Design review of an antibody Fv against a bacterial HPr family phosphocarrier protein

The starting design was an antibody Fv modelled against the strands of a bacterial HPr family phosphocarrier protein, reaching a loop with its heavy chain (HC) and a helix with its light chain (LC). All structures and binding outcomes here were computed predictions, and none was measured in an assay.

Target sequence: MREITYVLKAPMGLHGRPAGLLAGAAGKYKCAIEVGSPAKMVNAKRVIGVMALTLKQGNEVTMTFDGDDEEAAAAFFADFLEKNV

Starting design: VH: QVQLVQSGAELKKPGSSVKVSCKASGYTITESFMNWVKQAPGQGLEWIGRIRPSDDKTHYNQDFKDKATLTVDKSTNTAYMELSSLRSEDTAVYYCARKLLTSLADWGQGTLVTVSS VL: DIQMTQSPSTLSASVGDRVTITCKASENVFKLLSWYQQKPGKAPKLLIYGASNLQTGVPSRFSGSGSGTDFTLTISSLQPDDFATYYCGQLYSIPITFGQGTKVEVK

Numbering is sequential along each chain and follows no antibody scheme. Binder residues are marked HC or LC, and unmarked residues belong to the target.

The heavy chain met acidic strand residues with basic side chains: HC Arg50 and HC Lys99 formed salt bridges with Glu3, as HC Arg52 and HC Lys57 did with Glu34. HC Phe33 and HC Ser54 engaged the loop at Pro38 and Ala39, and HC Leu101 lay against Val7 and Glu60. LC Tyr92 and LC Ile94 made backbone hydrogen bonds with Glu3 and Met1, respectively, while LC Phe30 rested on the helix at Ala75 and Ala78. Each design was compared with the parent sequence, meaning the best one up to that point.

1. HC Phe33→Gly and HC Lys57→Gln removed a ring that lay on Pro38 and a charge paired with Glu34. For this variant, the predicted strength of binding shrank, and the parent sequence stayed. Each new residue only grazed its predecessor's partner. The lost packing, the lost salt bridge or both could have been responsible.

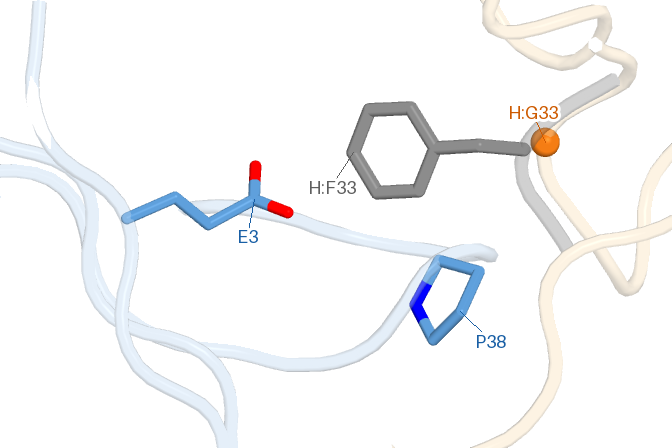
HC Phe33→Gly is shown with the old side chain in gray, the new residue in orange, and target Glu3 and Pro38 in blue. These views use one predicted model apiece and draw its polar contacts as dashes; the text goes by what most predictions agree on, which may be fewer bonds.

2. LC Ile94→His changed a CDR-L3 residue that packed against Met1 and bonded to its backbone. With this change, binding was expected to increase, and the design became the parent sequence. The histidine kept the backbone bond, though its packing on Met1 appeared only in later models. HC Phe33 gained contact with Glu3 and Thr62, while LC Ser93 let go of Arg2. The benefit may therefore have come from a small shift in how the whole Fv sat.

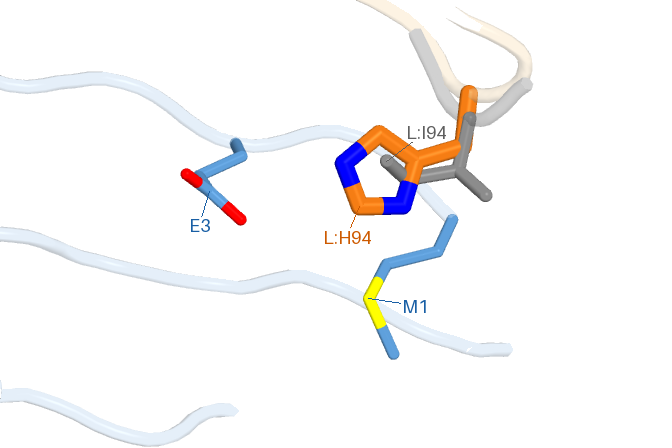
LC Ile94→His is shown with target Met1 and Glu3.

3. HC Thr30→Ile and HC His59→Val replaced residues that, respectively, shared a backbone hydrogen bond with Ala39 and leaned on Met1. The pair was predicted to be roughly affinity-neutral and was not kept. HC Ile30 only brushed the target loop, HC Val59 still covered Met1, and new packing joined LC Ser93 to Arg2 and LC His94 to Glu3. Small losses and gains may have cancelled.

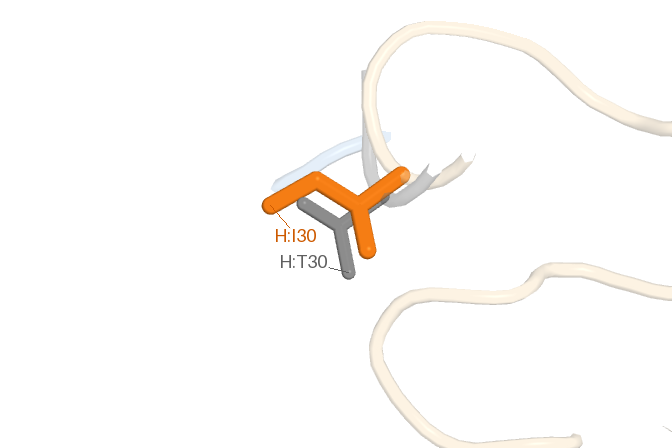
HC Thr30→Ile is shown, with no target residue near enough to draw.

4. HC Glu31→Asp shortened a side chain at the fringe of Pro38, and LC Leu32→Glu replaced one lying against Ile4. The model estimated that these changes boosted binding, and both were carried forward. LC Glu32 still packed on Ile4 and added a hydrogen bond to the backbone of Thr5. HC Asp31 stayed peripheral, and HC Phe33 lost its contact with Glu3. Glutamate can pack with its stem while its tip accepts a hydrogen bond, which plausibly suited this strand, although neither change was tested alone.

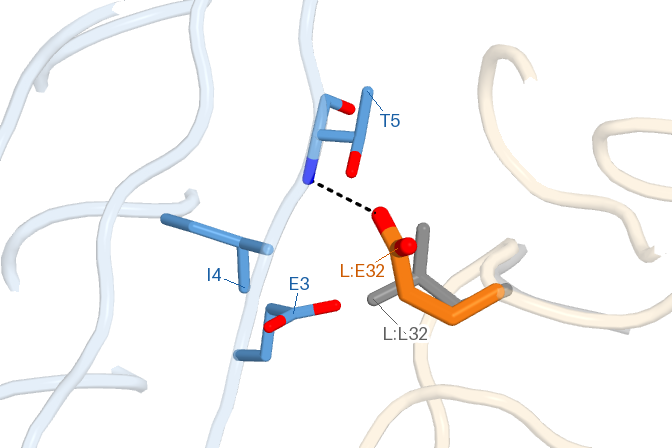
LC Leu32→Glu is shown with target Glu3, Ile4 and Thr5.

5. LC Glu32→Trp and LC His94→Ser altered the residue holding Ile4 and Thr5 and the one now resting on Met1. The computed verdict was reduced binding, so the parent sequence stood. The tryptophan kept the glutamate's contacts and reached Ala78, and LC Lys31 gained a salt bridge with Glu82. The serine retained only the backbone bond to Met1, and HC Phe33 left Thr62. Lost packing or an awkward fit of the larger ring may have outweighed the additions.

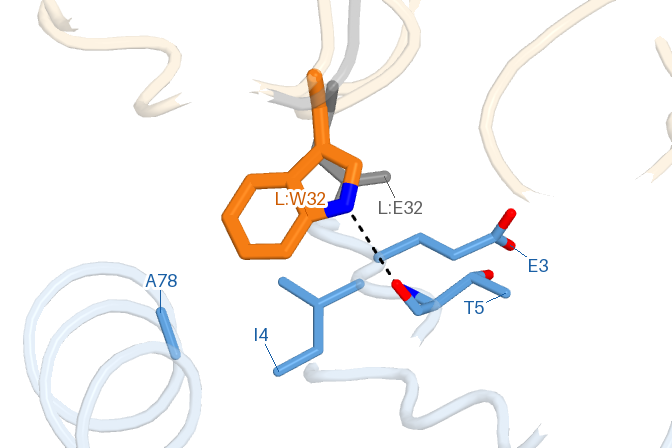
LC Glu32→Trp is shown with target Glu3, Ile4, Thr5 and Ala78.

6. HC Arg50→Asn replaced a salt-bridge partner of Glu3, and HC Leu101→Phe enlarged a residue that packed on Glu60 and bonded to it through its backbone. Carrying both, the binder was predicted to bind far worse than the parent sequence, which was retained. The asparagine made no lasting contact, and HC Phe33 lost Thr62. Since the new phenylalanine preserved the Glu60 contacts and added Val7, the missing charge pair was the likelier cause.

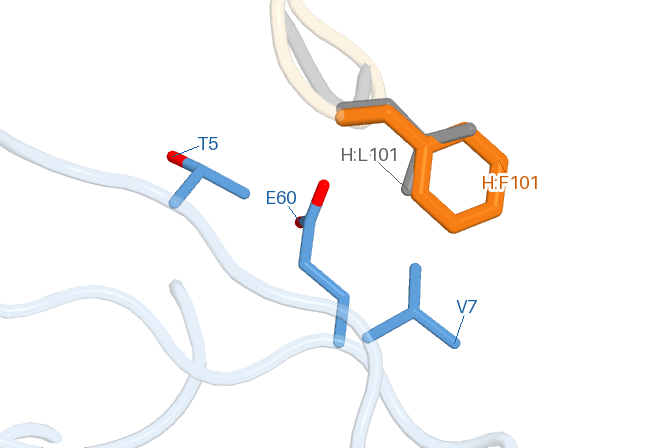
HC Leu101→Phe is shown with target Thr5, Val7 and Glu60.

7. HC Leu100→Lys and HC Thr102→Pro changed CDR-H3 residues that skimmed Glu60 and Thr5, respectively, while LC Leu33→Phe changed one with no stable target contact. For this variant, the modelled strength of binding grew, and all three entered the parent sequence. HC Pro102 and HC Leu101 now packed on Thr5. HC Lys100 formed no salt bridge with Glu60, and LC Phe33 stayed off the target. Proline may have stiffened the loop, or the phenylalanine may have supported the binding site from within; this design could not separate the two.

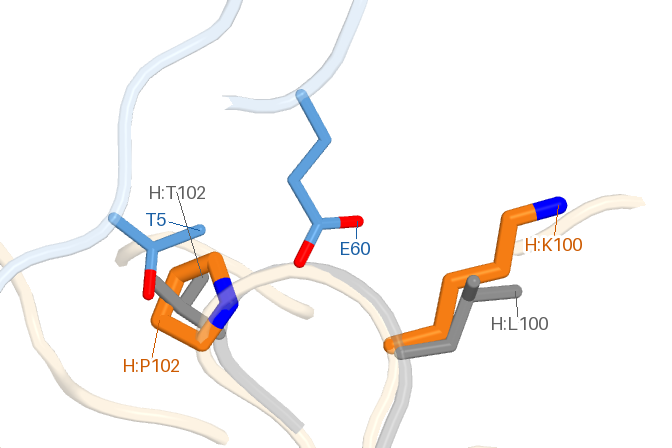
HC Thr102→Pro and HC Leu100→Lys are shown with target Thr5 and Glu60.

8. HC Thr30→Ile was tried alone, at a position now in only glancing contact with Pro38 and Ala39. Binding was expected to stay about level with the parent sequence, and the change was dropped. The isoleucine made a backbone hydrogen bond with Ala39. Threonine had made that bond earlier, so it probably owed little to the side chain.

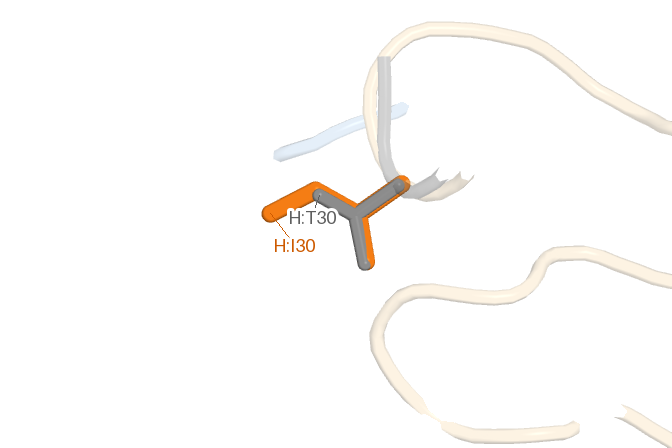
HC Thr30→Ile is shown without target residues, none being close enough to draw.

9. HC Asp31→Ser changed a residue at the edge of the target loop, and HC Ser54→Leu replaced one that hydrogen-bonded to the Pro38 backbone and touched Ala39. The combination was predicted to be affinity-reducing and was set aside. The leucine kept the Ala39 packing but had no hydroxyl for the bond. HC Ser31 remained marginal, and HC Phe33 came off Thr62. The loop's backbone probably favored a small polar partner.

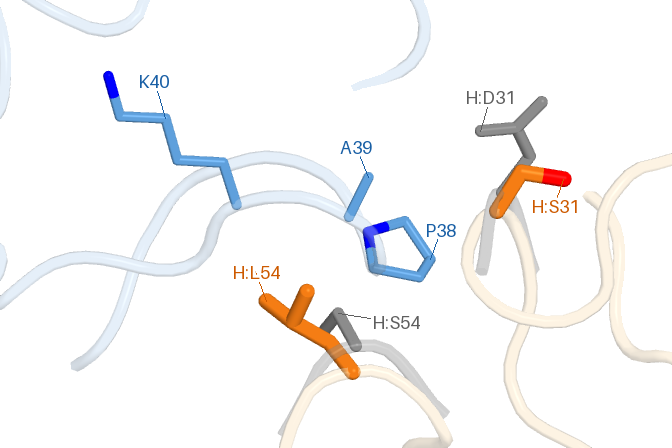
HC Ser54→Leu and HC Asp31→Ser are shown with target Pro38, Ala39 and Lys40.

10. This design combined HC Phe33→Val, HC Ser54→Arg and LC Tyr92→Val. The phenylalanine had covered Pro38 and Thr62, the serine had held the loop, and the tyrosine had spanned Arg2, Ile4 and Ala74. The model estimated that the changes diminished binding, and none was kept. HC Val33 reached only Pro38, and HC Arg54 bonded to the backbone of Ala39 instead of Pro38. LC Val92 preserved the backbone bond with Glu3 but none of the ring's packing, although LC Phe30 picked up Ala74. The valines were probably too short to stand in for aromatic rings.

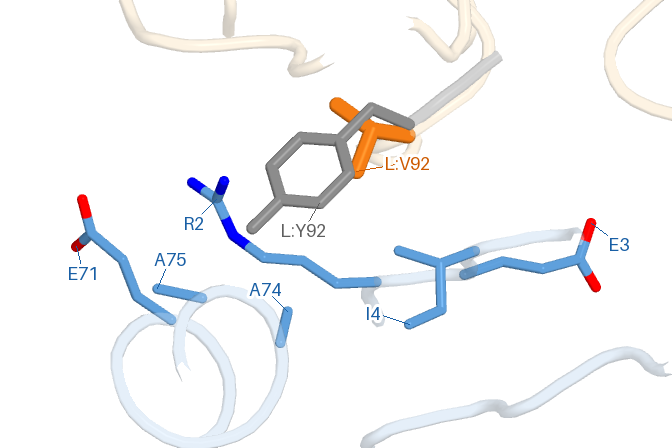
LC Tyr92→Val is shown with target Arg2, Glu3, Ile4, Glu71, Ala74 and Ala75.

11. LC Glu32→Trp and LC His94→Arg again changed the partners of Ile4, Thr5 and Met1. The predicted verdict was greatly reduced binding, leaving the parent sequence in place. Locally, the old contacts survived, the tryptophan added Ala78 and the arginine formed a salt bridge with Glu3. However, HC Phe33 lost Thr62, and HC Leu101 and HC Pro102 lost Thr5. Bulk on the light chain may have tilted the heavy chain away. Both designs with this tryptophan fared poorly, though neither isolated it.

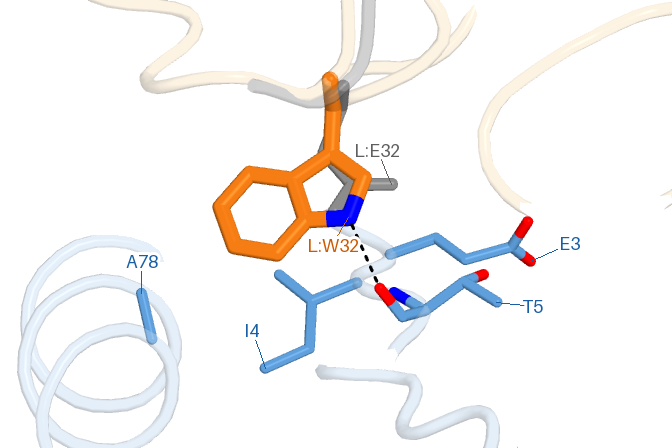
LC Glu32→Trp is shown beside target Glu3, Ile4, Thr5 and Ala78.

12. HC Phe33→Ile, HC Ser54→Phe and HC Pro102→Ala replaced the ring on Pro38 and Thr62, the hydroxyl at the Pro38 backbone and the proline on Thr5. Carrying these, the binder was predicted to bind worse than the parent sequence, and they were discarded. The isoleucine and alanine scarcely reached the target, and HC Phe54 kept only the Ala39 packing. Thr5 also lost its hydrogen bond with HC Lys99 and its contact with HC Leu101. The cost was plausibly shared between the target's loop and strand.

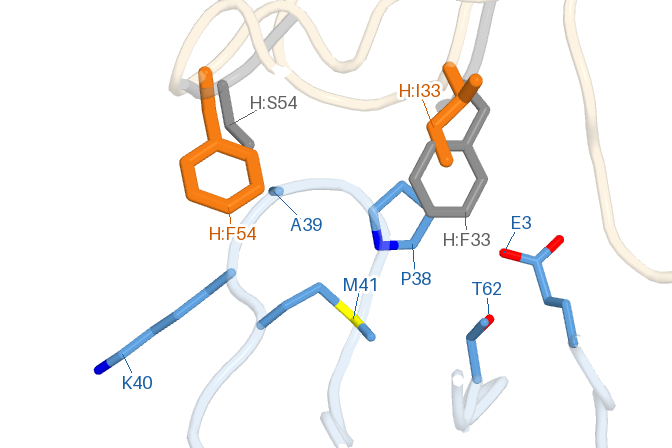
HC Ser54→Phe and HC Phe33→Ile are shown with target Glu3, Pro38 through Met41, and Thr62.

13. HC Thr30→Ser removed a methyl group from a residue that lightly touched Pro38 and Ala39. For this variant, the predicted strength of binding persisted, and the parent sequence was retained. The serine sat just as loosely, and HC Leu101 slipped off Thr5 without evident cost. Together with the isoleucine results, this suggested a tolerant position.

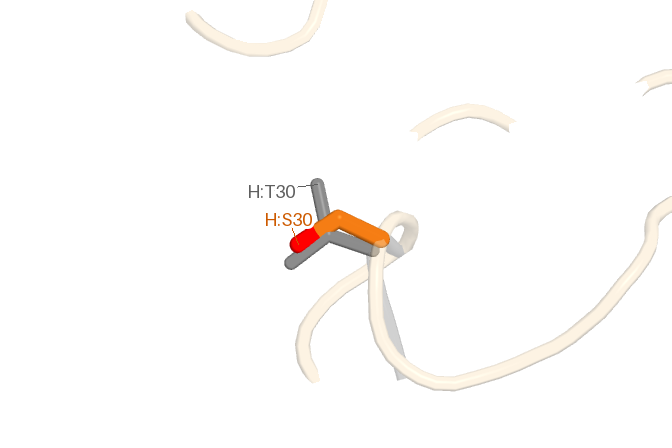
HC Thr30→Ser is shown, with no target residue within drawing distance.

14. HC Phe33→Leu, HC Arg52→Tyr and HC Leu101→Val came together. The phenylalanine had lain on Pro38 and Thr62, the arginine had paired with Glu34 and packed on Met41, and the leucine had covered Thr5 and Glu60. Binding was expected to decrease sharply relative to the parent sequence, which stayed. HC Leu33 and HC Tyr52 packed only on Pro38, and HC Val101 kept just its backbone bond to Glu60. Losing the salt bridge probably compounded the thinner packing across the strands.

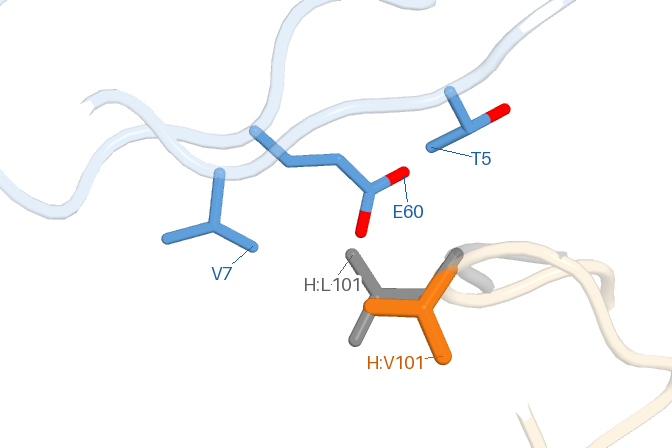
HC Leu101→Val is shown with target Thr5, Val7 and Glu60.

15. HC Arg52→Ala truncated the partner of Glu34 and Met41, and HC Ser54→Trp enlarged that of Pro38 and Ala39. The pair was computed to be strongly affinity-reducing and was not adopted. The alanine had no steady hold on the target. The tryptophan spread over Pro38, Ala39 and Met41 without the serine's hydrogen bond, while HC Phe33 lost Pro38 and Thr62. Extra hydrophobic surface apparently could not replace the polar contacts, and it may have crowded the phenylalanine.

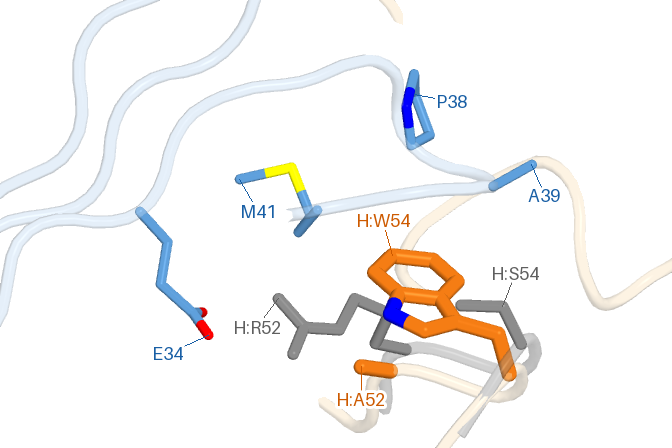
HC Ser54→Trp and HC Arg52→Ala are shown with target Glu34, Pro38, Ala39 and Met41.

16. HC Lys100→Leu and HC Pro102→Thr restored the starting residues where lysine grazed Glu60 and proline packed on Thr5, and HC Ser103→Ala changed a residue without a regular target contact. The model estimated that this left binding about the same, and the parent sequence stood. HC Leu100 and HC Thr102 made only faint contact, HC Ala103 stayed clear, and HC Leu101 came off Thr5. That packing thus seemed dispensable. The gain in design 7 may have owed something to LC Phe33, which remained, unless the alanine compensated here; the contacts did not settle it.

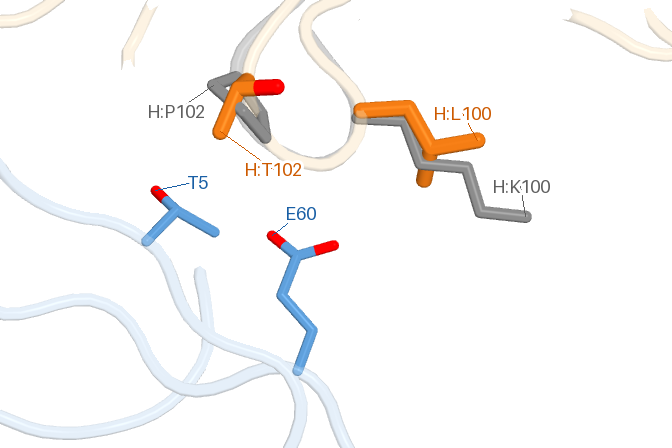
HC Pro102→Thr and HC Lys100→Leu are shown with target Thr5 and Glu60.

17. HC Phe33→His and HC Arg52→Gly replaced the ring on Pro38 and Thr62 and the arginine on Glu34 and Met41, while LC Ser93→Val changed a residue loosely touching Met1 and Arg2. The modelled verdict was greatly reduced binding, and the changes were dropped. The histidine only brushed Glu3, and the glycine held nothing. HC Ser54 lost the loop, and LC Glu27 lost its salt bridge with Arg2. LC Val93 gained packing on Arg2, as did HC Pro53 on Pro38, but the spread of losses suggested that the Fv had shifted.

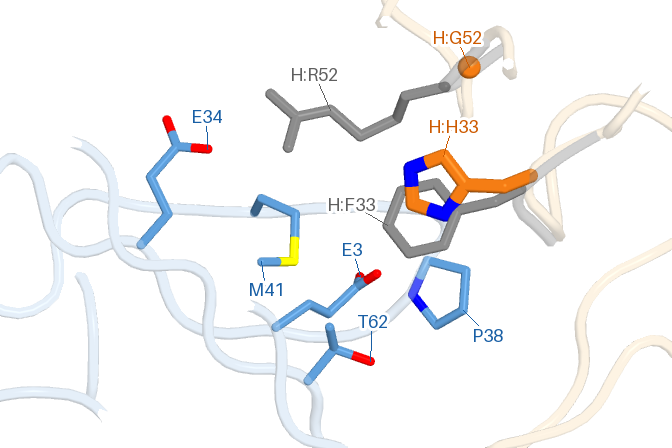
HC Phe33→His and HC Arg52→Gly are shown with target Glu3, Glu34, Pro38, Met41 and Thr62.

The best sequence overall was design 7: VH: QVQLVQSGAELKKPGSSVKVSCKASGYTITDSFMNWVKQAPGQGLEWIGRIRPSDDKTHYNQDFKDKATLTVDKSTNTAYMELSSLRSEDTAVYYCARKKLPSLADWGQGTLVTVSS VL: DIQMTQSPSTLSASVGDRVTITCKASENVFKEFSWYQQKPGKAPKLLIYGASNLQTGVPSRFSGSGSGTDFTLTISSLQPDDFATYYCGQLYSHPITFGQGTKVEVK

It carried HC Glu31→Asp, HC Leu100→Lys, HC Thr102→Pro, LC Leu32→Glu, LC Leu33→Phe and LC Ile94→His. It was predicted to bind far better than the starting design, with a confidently modelled interface.

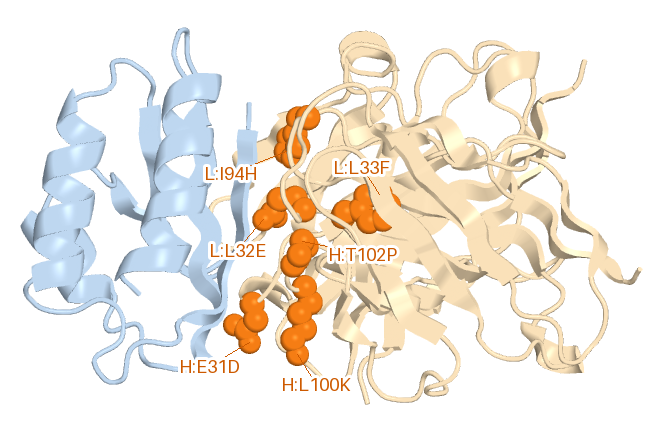
The whole final complex is shown with the target in pale blue, the binder in pale orange and the side chains that differ from the start as orange spheres.

Against this target, the predictions favored long basic side chains facing the acidic strands: HC Arg50 and HC Lys99 at Glu3, and HC Arg52 and HC Lys57 at Glu34. Every design lacking either arginine fared far worse, although always alongside other changes. Around those charges, the predictions favored aromatic rings at HC Phe33 for Pro38 and Thr62 and at LC Tyr92 for Arg2, Ile4 and Ala74. They also favored a small hydroxyl at HC Ser54 for the loop backbone, a slender hydrogen-bond acceptor at LC Glu32 for Thr5, and LC His94 beside Met1, the only gain traced to a single change. HC positions 30, 100 and 102 appeared more forgiving. The changes to avoid, on this computed evidence, were removing the salt bridges, shrinking those rings, and adding bulk at HC position 54 or LC position 32, where new local contacts often came with losses elsewhere.